Client: How does a small helical binder grip a largely greasy sheet with only scattered polar groups to fix its position? My target is an OmpW family protein from Gammaproteobacteria.

Target sequence: MRNFKPLFVGAALAGSLVASPLMAYEAGDFVARAGWARVSPNDSAENFEGVAGDVTVEDADSLGLTFTYMFTDNIGLGVLGSWPFTVDIKGDSGALAGAGKLGEAKALPPTVTLQYHFNTGTALQPYIGAGVNYTYFFDEDTDGAIGALNLNLEDSFGLVGEAGVDFDLGNDYLVSAQVWYMQMSTQAHVSGGVGNADVDVDPWVFMIGIGKKF

Starting minibinder: MKKKYKPTKLELKFIEAIFDLYEEIIENQSKEPQKIVSKVFLIMLEQFEENGYFNEELLKRAKKLKKKAKKIIQ

Folding the sequences together gives this model.
């Protein structure tokens, strides 16, 4: 019986509804957001087995697309998709210090989260989430000091924390800002006796966008 | 420094859809929501341009929308 308070609140607010934002999510709502995403690695790397030196992974940008489907008025499923991020790999220390760009790879980090959306009664609708990320690395290419060698990065699977905010613009439109922290690690394989290096990427991922509720 | 990225036809269509959505929002919103979405949109335009995501047609359209967005924010 405690679940019927909204009807009484609706009646009590009748005189003030003209200017009230009403972007409280409801079960069955579907939201799509499009914008710009940035992967900002929080990386650490160990030396390659055959070489005394570290590498690092640079920030990367791409087009972002996110979806939310609401199972209840507060609980939803979130999906992060994007176009591939092109990430540069650079020498960082040791024998690789000052080597500059060593190569690049493309990354697709599809991410699925379970979200809790807070009903604030305002245009500002924050949410938190948790889930999993699978990052597919491909089109690895070498350059500069190791340009004659081959590079391969292993795919990653990890846990994800998510936070975001939707700002209701009225008429089922919104703007959003979103952030994820992803457990993401890979092993870089380089030919020619260089060997392997473990890389913990563990990025922050940011997105800003505009969207629509359907 | 030159931007060597060449967006695919699908990426270009996606950016066109974002531009269309922005225009739809500002046509159907009051002054304050227009300012909010315009601030977000300007950030997106800067990133698209800086990362080489415009062909000639989109660059011309982006310049017009940038001017409109800045005027709205005033």
């Amino acid at each position: 019986m405690r679940n019927f308070k909204p009807l009484f609140v609706g009646a009590a607010l009748a005189g003030s509804l003209v200017a009230s934002p009403l972007m409280a999510y409801e079960a069955g709502d579907f939201v799509a957001r499009a914008g710009w995403a940035r992967v900002s690695p929080n990386d650490s790397a160990e030396n390659f087995e055959g070489v005394a030196g570290d590498v690092t992974v640079e920030d990367a940008d791409s087009l972002g697309l996110t979806f939310t489907y609401m199972f209840t008025d507060n609980i939803g499923l979130g999906v992060l998709g994007s176009w591939p991020f092109t990430v540069d790999i650079k020498g960082d220390s040791g024998a690789l210090a000052g080597a500059g760009k060593l190569g690049e790879a493309k990354a697709l980090p599809p991410t699925v989260t379970l979200q809790y959306h807070f009903n604030t009664g305002t245009a500002l609708q924050p949410y938190i989430g948790a889930g999993v990320n699978y990052t597919y690395f491909f089109d690895e290419d070498t350059d500069g000091a190791i340009g004659a060698l081959n590079l391969n990065l292993e795919d990653s699977f990890g846990l994800v924390g998510e936070a975001g905010v939707d700002f209701d613009l009225g008429n089922d439109y919104l703007v959003s800002a979103q952030v994820w922290y992803m457990q993401m690690s890979t092993q870089a394989h380089v030919s020619g006796g260089v060997g392997n290096a473990d890389v913990d990427v563990d990025p922050w991922v940011f997105m800003i966008g505009i969207g629509k509720k359907f | 420094m030159k931007k060597k990225y060449k967006p695919t036809k699908l990426e270009l269509k996606f950016i066109e859809a974002i531009f269309d959505l922005y225009e739809e929002i500002i046509e159907n919103q009051s002054k304050e929501p227009q300012k909010i979405v315009s601030k977000v949109f300007l950030i997106m335009l800067e990133q698209f341009e800086e990362n080489g995501y415009f062909n000639e047609e989109l660059l011309k359209r982006a310049k017009k929308l940038k001017k409109k967005a800045k005027k709205i924010i005033q």

Consultant: The binder lays two helices across the target's strands, covering leucine, isoleucine and aromatic side chains and adding hydrogen bonds around them. All structures and binding effects here are calculated, and only experiments could confirm them.

Client: Binder Ile25 rests against target Leu169 and Tyr173. What does Ile25→Tyr do?

Consultant: It is predicted to diminish binding greatly, and the mutant cannot be placed reliably. A phenol ring may be too bulky for the space that isoleucine fills.

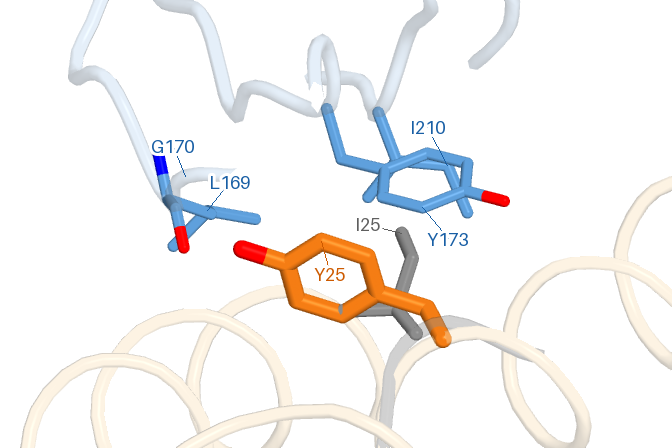
Ile25→Tyr laid onto the earlier pose near target Leu169 and Tyr173, with the old side chain gray, the new one orange and target residues blue. Here and below, any dashes link polar atoms that lie close in one sampled model; the text follows the consensus of the predictions, so the two can differ.

Client: What about Asn28→Lys + Tyr53→Phe? Asn28 makes a backbone hydrogen bond with target Asn171, while Tyr53, in a loop, touches target Trp36 and Leu63.

Consultant: This mutant ranks better and becomes the incumbent, the design on which further replacements are made. Lys28 keeps the backbone bond and adds packing and a hydrogen bond with target Tyr173, while Phe53 lies against target Ser62. Lysine's reach may help, but either replacement could be responsible.

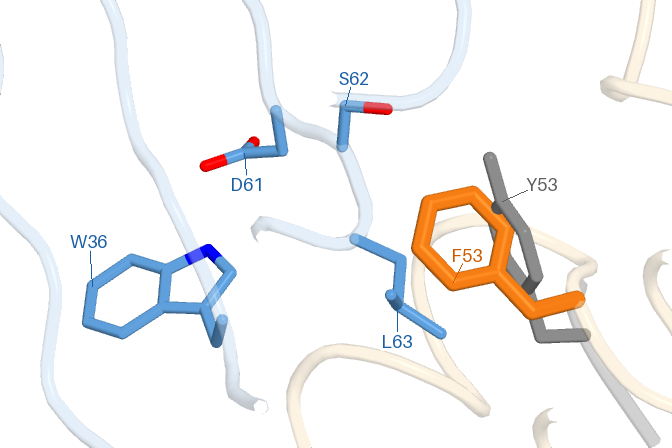
Tyr53→Phe beside target Trp36, Ser62 and Leu63.

Client: In that incumbent, Leu10 on the first helix has no persistent target contact. How does Leu10→Gln fare?

Consultant: The predicted effect is positive, so Gln10 is carried forward. It also stays clear of the target, although binder Phe14 regains a contact with target Leu63. A polar amide may suit an exposed position better than leucine does.

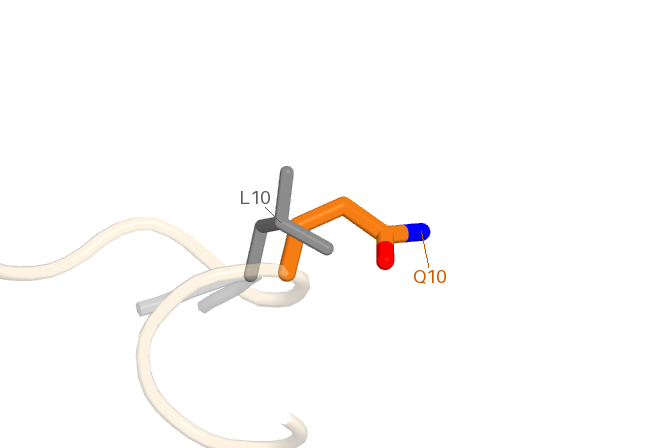
Leu10→Gln, with no target residue near enough to draw.

Client: Loop residue Gln29 touches target Leu169 and hydrogen-bonds to the backbone of target Gly170. And Gln29→Met?

Consultant: That mutant is much less likely to bind, by the model, and has no dependable pose. Methionine is similar in size but cannot donate a side-chain hydrogen bond, suggesting that the amide anchors this loop.

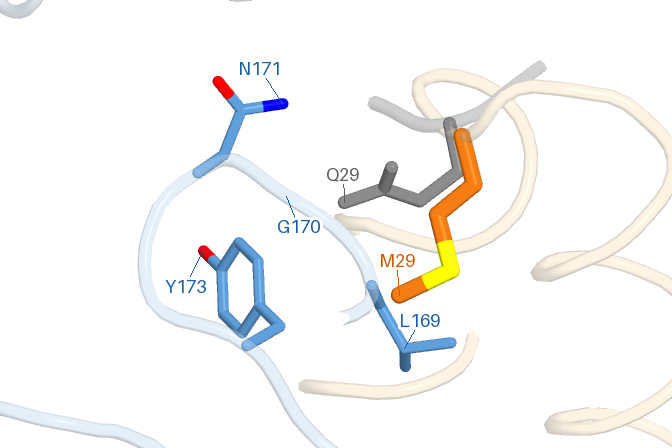
Gln29→Met laid onto the earlier pose near target Leu169 and Gly170.

Client: Ile18, on the first helix, meets target Ala34 and Leu63. What happens with Ile18→Val?

Consultant: It ranks about the same, and Ile18 stays. Valine only grazes target Ala34 and Ile210, so a little lost bulk seems tolerable here.

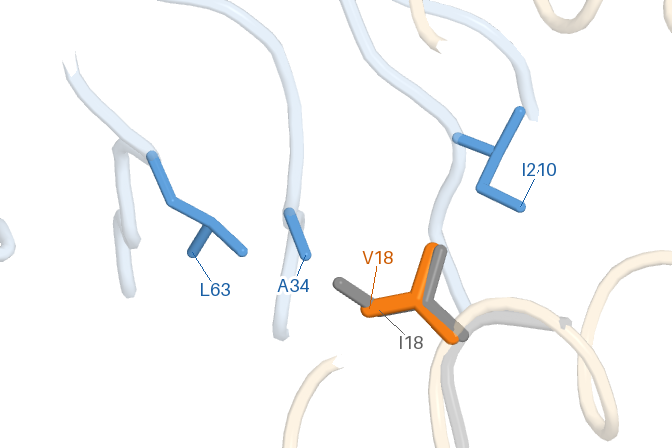
Ile18→Val with target Ala34, Leu63 and Ile210.

Client: Phe54 sits in a loop without a lasting target contact. What does Phe54→Tyr give?

Consultant: It is predicted to boost binding and joins the incumbent. Tyr54 does not engage the target either. Elsewhere, binder Glu11 and Ile15 gain contact with target Leu63, and binder Phe14 with target Gly64, while some other contacts lapse. The contacts offer no direct explanation.

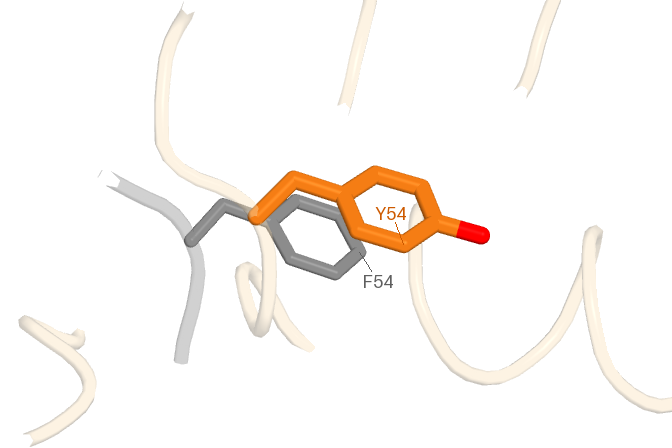
Phe54→Tyr, with no target residue within drawing range.

Client: Consider Ile25→Ala + Gln29→Lys. Ile25 now touches target Leu169, Tyr173 and Ile210, and Gln29 still meets target Leu169 and the Gly170 backbone.

Consultant: The mutant is expected to be a weaker binder and is set aside. Ala25 retains only target Tyr173, and Lys29 touches target Leu169 and Gly170 without the hydrogen bond. The salt bridge from binder Glu24 to target Lys212 also disappears. Thinner packing and lost polar links may both contribute.

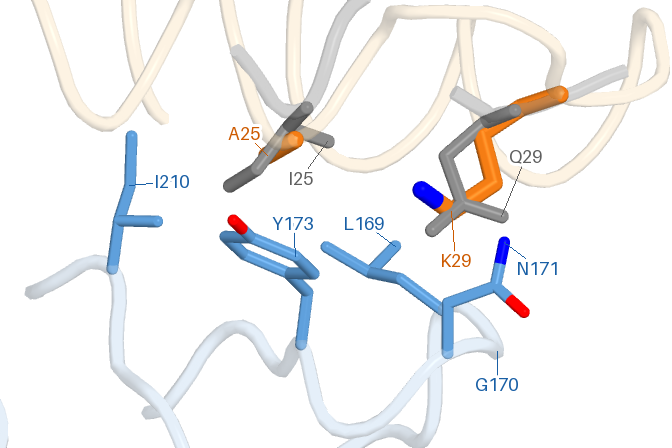
Ile25→Ala + Gln29→Lys near target Leu169, Gly170, Tyr173 and Ile210.

Client: And Leu21→Trp + Pro33→Ile? Leu21 lies over target Tyr173, Ile210 and Gly211, while Pro33, early in the second helix, touches target Leu169.

Consultant: The pair ranks far worse. The binder shifts, neither new residue holds on to the target, and binder Glu24 loses its bonds to target Tyr173 and Lys212. Tryptophan may crowd the sheet, or losing proline may reshape the turn between the helices.

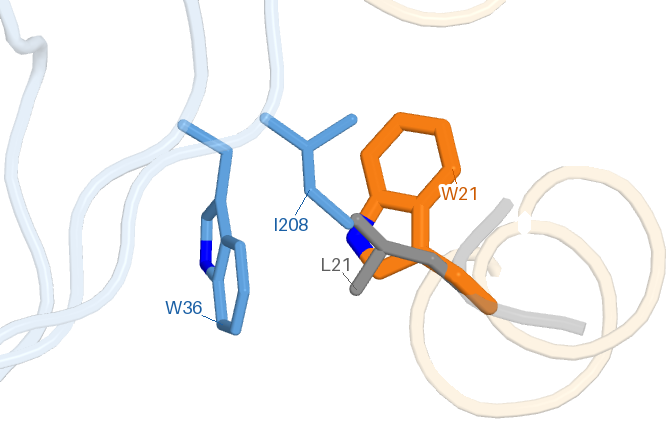
Leu21→Trp with the old binder laid onto the new pose, showing target Trp36 and Ile208.

Client: On the second helix, Gln47 leans on target Trp36 and hydrogen-bonds to target Arg38. What about Gln47→Trp?

Consultant: The predicted effect is strongly negative, and the binder's placement becomes uncertain. An indole lacks glutamine's carbonyl for accepting a bond from arginine, and it probably needs more room too.

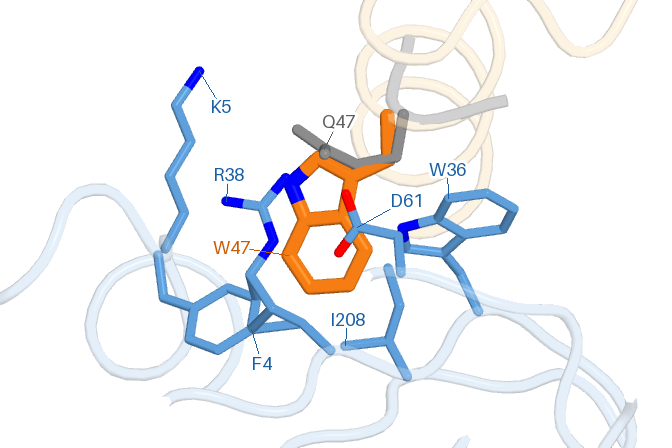
Gln47→Trp near target Trp36, Arg38 and Asp61.

Client: Tyr22, on the first helix, only brushes target Ile210. How does Tyr22→Val do?

Consultant: It is expected to be a far weaker binder, with no trustworthy pose. So faint a contact does not explain this. The ring may support the binder's own fold, and valine is a relatively poor helix former.

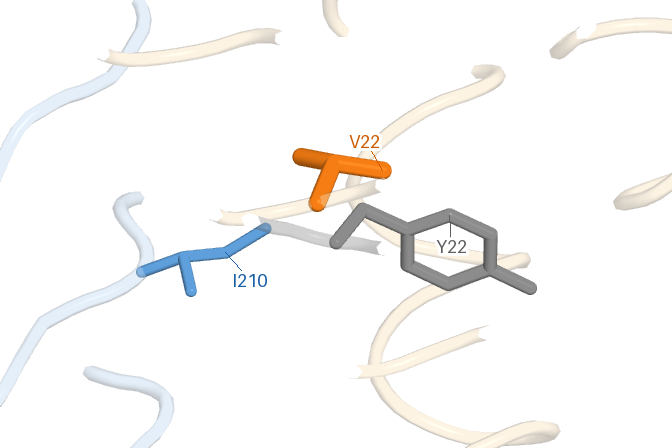
Tyr22→Val beside target Ile210.

Client: What of Gln29→Leu + Pro33→Thr? Both original residues touch target Leu169, and Gln29 bonds to the target's backbone at Gly170.

Consultant: Together they are predicted to diminish binding sharply, leaving no well-defined complex. Leucine, like methionine, cannot supply the amide's hydrogen bond, though the loss of proline may also matter.

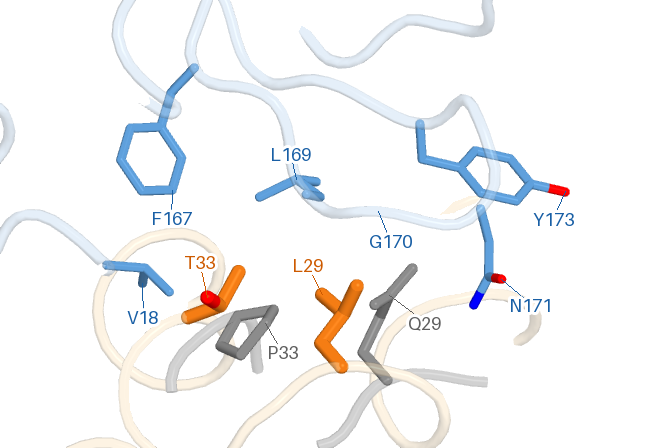
Gln29→Leu + Pro33→Thr near target Phe167, Leu169 and Gly170.

Client: Glu11, on the first helix, lies against target Leu63 and Trp83. What follows from Glu11→Lys?

Consultant: Predicted binding is essentially unchanged, so Glu11 remains. Lysine touches the same pair, suggesting that the side chain's carbon stretch matters more than its charge.

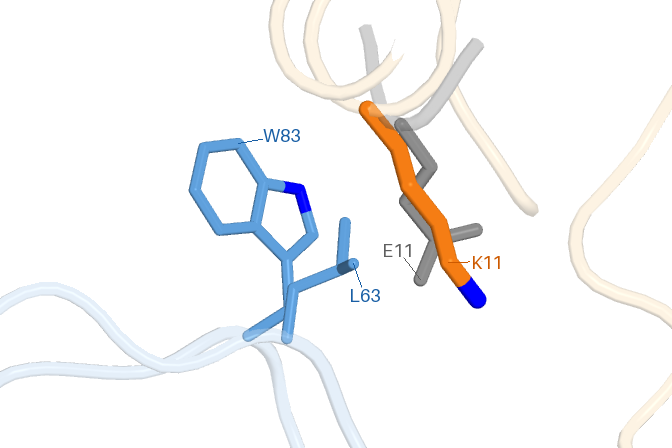
Glu11→Lys against target Leu63 and Trp83.

Client: And Glu11→Trp + Phe48→Tyr? Glu11 has those same partners, while Phe48, on the second helix, covers target Gly35, Trp36 and Leu63.

Consultant: By the model, this mutant is far less likely to bind, and its position is unresolved. Tryptophan may be too large, or the tyrosine hydroxyl may be buried without a partner. The two effects cannot be separated.

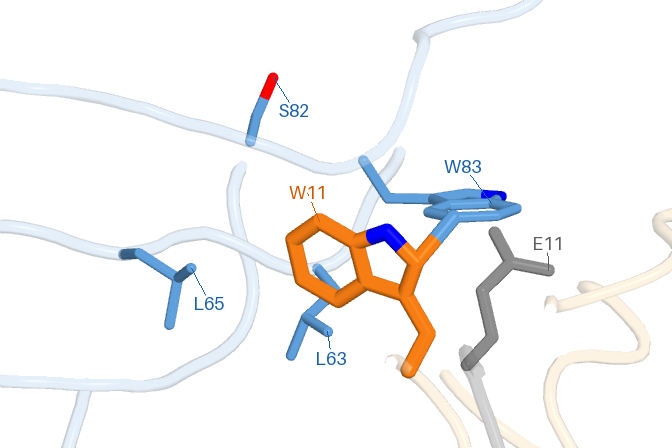
Glu11→Trp near target Leu63, Leu65 and Trp83.

Client: Lys39, on the second helix, just reaches target Ala12. What does Lys39→Arg do?

Consultant: It ranks level with the incumbent and is not adopted. Arginine keeps the positive charge but finds no regular partner on the target.

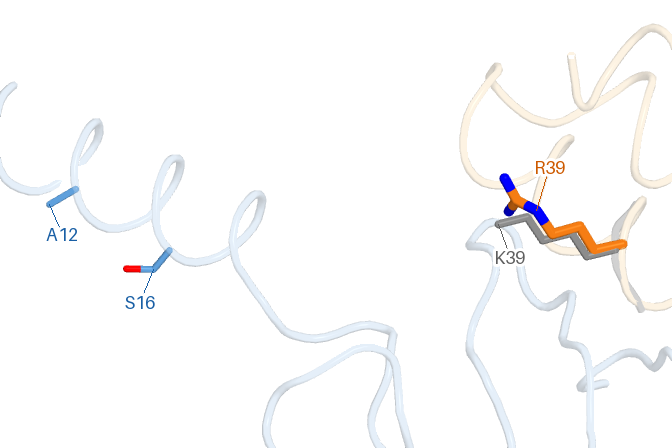
Lys39→Arg near target Ala12 and Ser16.

Client: From that same glancing contact, what about Lys39→Ser?

Consultant: The predicted effect is neutral, and Lys39 stays. Serine makes no sustained target contact, so neither length nor charge appears important here.

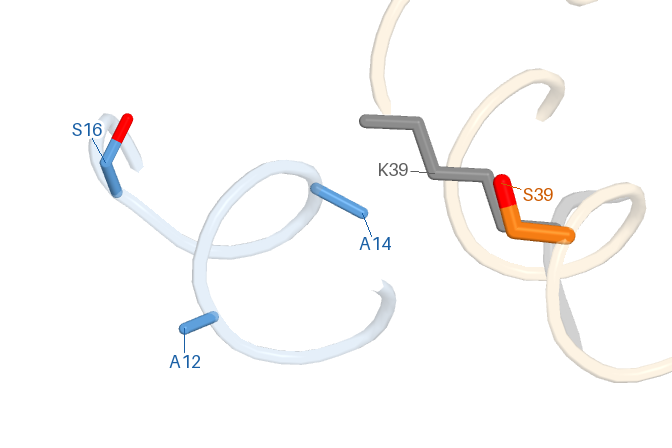
Lys39→Ser near target Ala12, Ala14 and Ser16.

Client: Met44, on the second helix, spans target Gly35, Ile208 and Gly209, and Gln47 engages target Trp36 and Arg38. How does Met44→Tyr + Gln47→Glu fare?

Consultant: It ranks much worse, with no credible docking arrangement. Glutamate could in principle pair with arginine, but target Asp61 is nearby and might repel it. A rigid tyrosine may also fit over the glycines less well than flexible methionine.

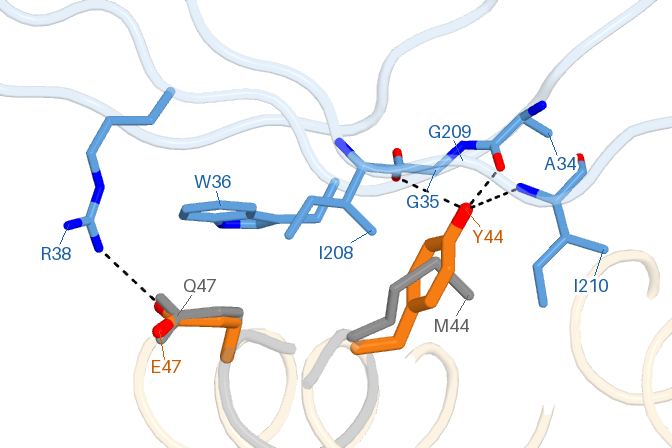
Met44→Tyr + Gln47→Glu over target Gly35, Trp36, Arg38 and Gly209.

Client: Take Leu21→Phe + Lys28→Asn. Leu21 touches target Tyr173, Ile210 and Gly211, and Lys28 bonds with target Asn171 and Tyr173.

Consultant: This is expected to be a much weaker binder. Phe21 keeps leucine's partners, but Asn28 retains only the backbone bond with target Asn171, and binder Glu24 loses its salt bridge. The ring may displace the helix, or the shorter asparagine may leave target Tyr173 less well held.

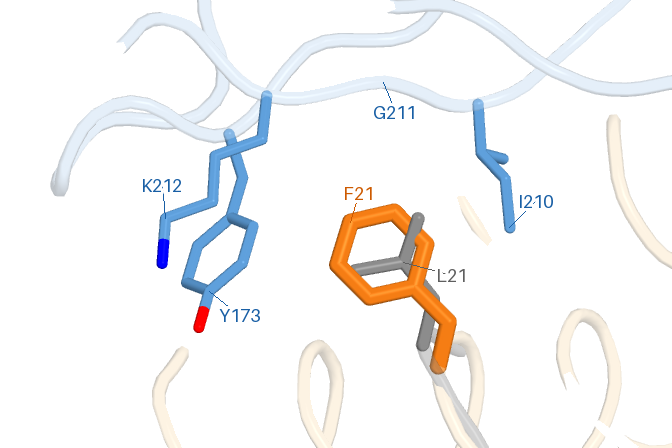
Leu21→Phe with target Tyr173, Ile210, Gly211 and Lys212.

Client: What about Glu11→Met, where glutamate meets target Leu63 and Trp83?

Consultant: The ranking hardly moves, and the incumbent stands. Methionine keeps both contacts. Binder Tyr5 gains a hydrogen bond to the backbone of target Pro84, while binder Asn51 loses its bond to target Asp61 and some packing lapses. These changes may offset one another.

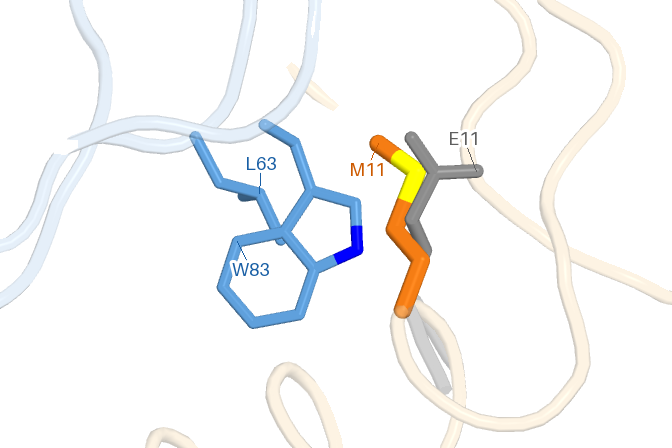
Glu11→Met against target Leu63 and Trp83.

Client: Which design comes out best overall?

Consultant: The one carrying Leu10→Gln + Asn28→Lys + Tyr53→Phe + Phe54→Tyr. It ranks far better than the start, and its interface is predicted with confidence.

Final sequence: MKKKYKPTKQELKFIEAIFDLYEEIIEKQSKEPQKIVSKVFLIMLEQFEENGFYNEELLKRAKKLKKKAKKIIQ

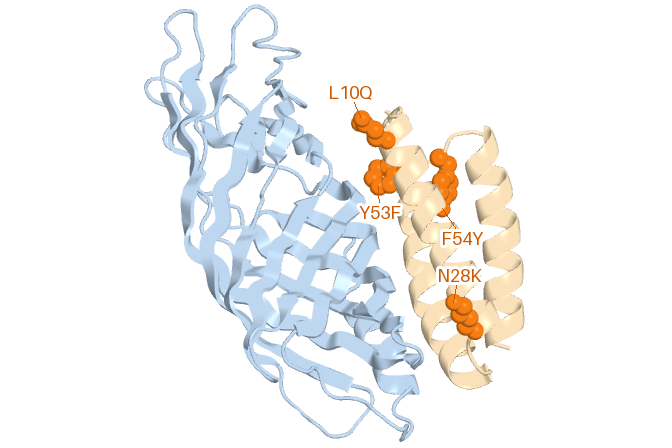
The whole final complex, with the target pale blue, the binder pale orange and side chains that differ from the start as orange spheres.

Client: So what does this target want from a binder?

Consultant: The predictions favor a closely fitted nonpolar face. Aliphatic side chains at binder Ile18, Leu21, Ile25, Ile36, Val37, Val40 and Met44 cover the sheet around target Leu169, Tyr173, Ile208 and Ile210. The rings of binder Phe14, Phe48 and Phe53 gather around target Leu63.

They also favor polar anchors around that face: binder Gln29 to the target's Gly170 backbone, binder Glu24 and Lys28 to target Tyr173, binder Glu24 to target Lys212, and binder Gln47 to target Arg38. Away from the interface, the more polar Gln10 and Tyr54 are preferred. Binder position 11 accepts long, flexible side chains of differing charge, position 18 tolerates valine, and position 39 is permissive.

The predictions argue against removing the amide at binder position 29, exchanging Tyr22 for valine, or putting large rings at 25 and 47. Aromatics at 11, 21 and 44, a hydroxyl at 48 and the loss of Pro33 also look risky, though that evidence comes only from paired replacements.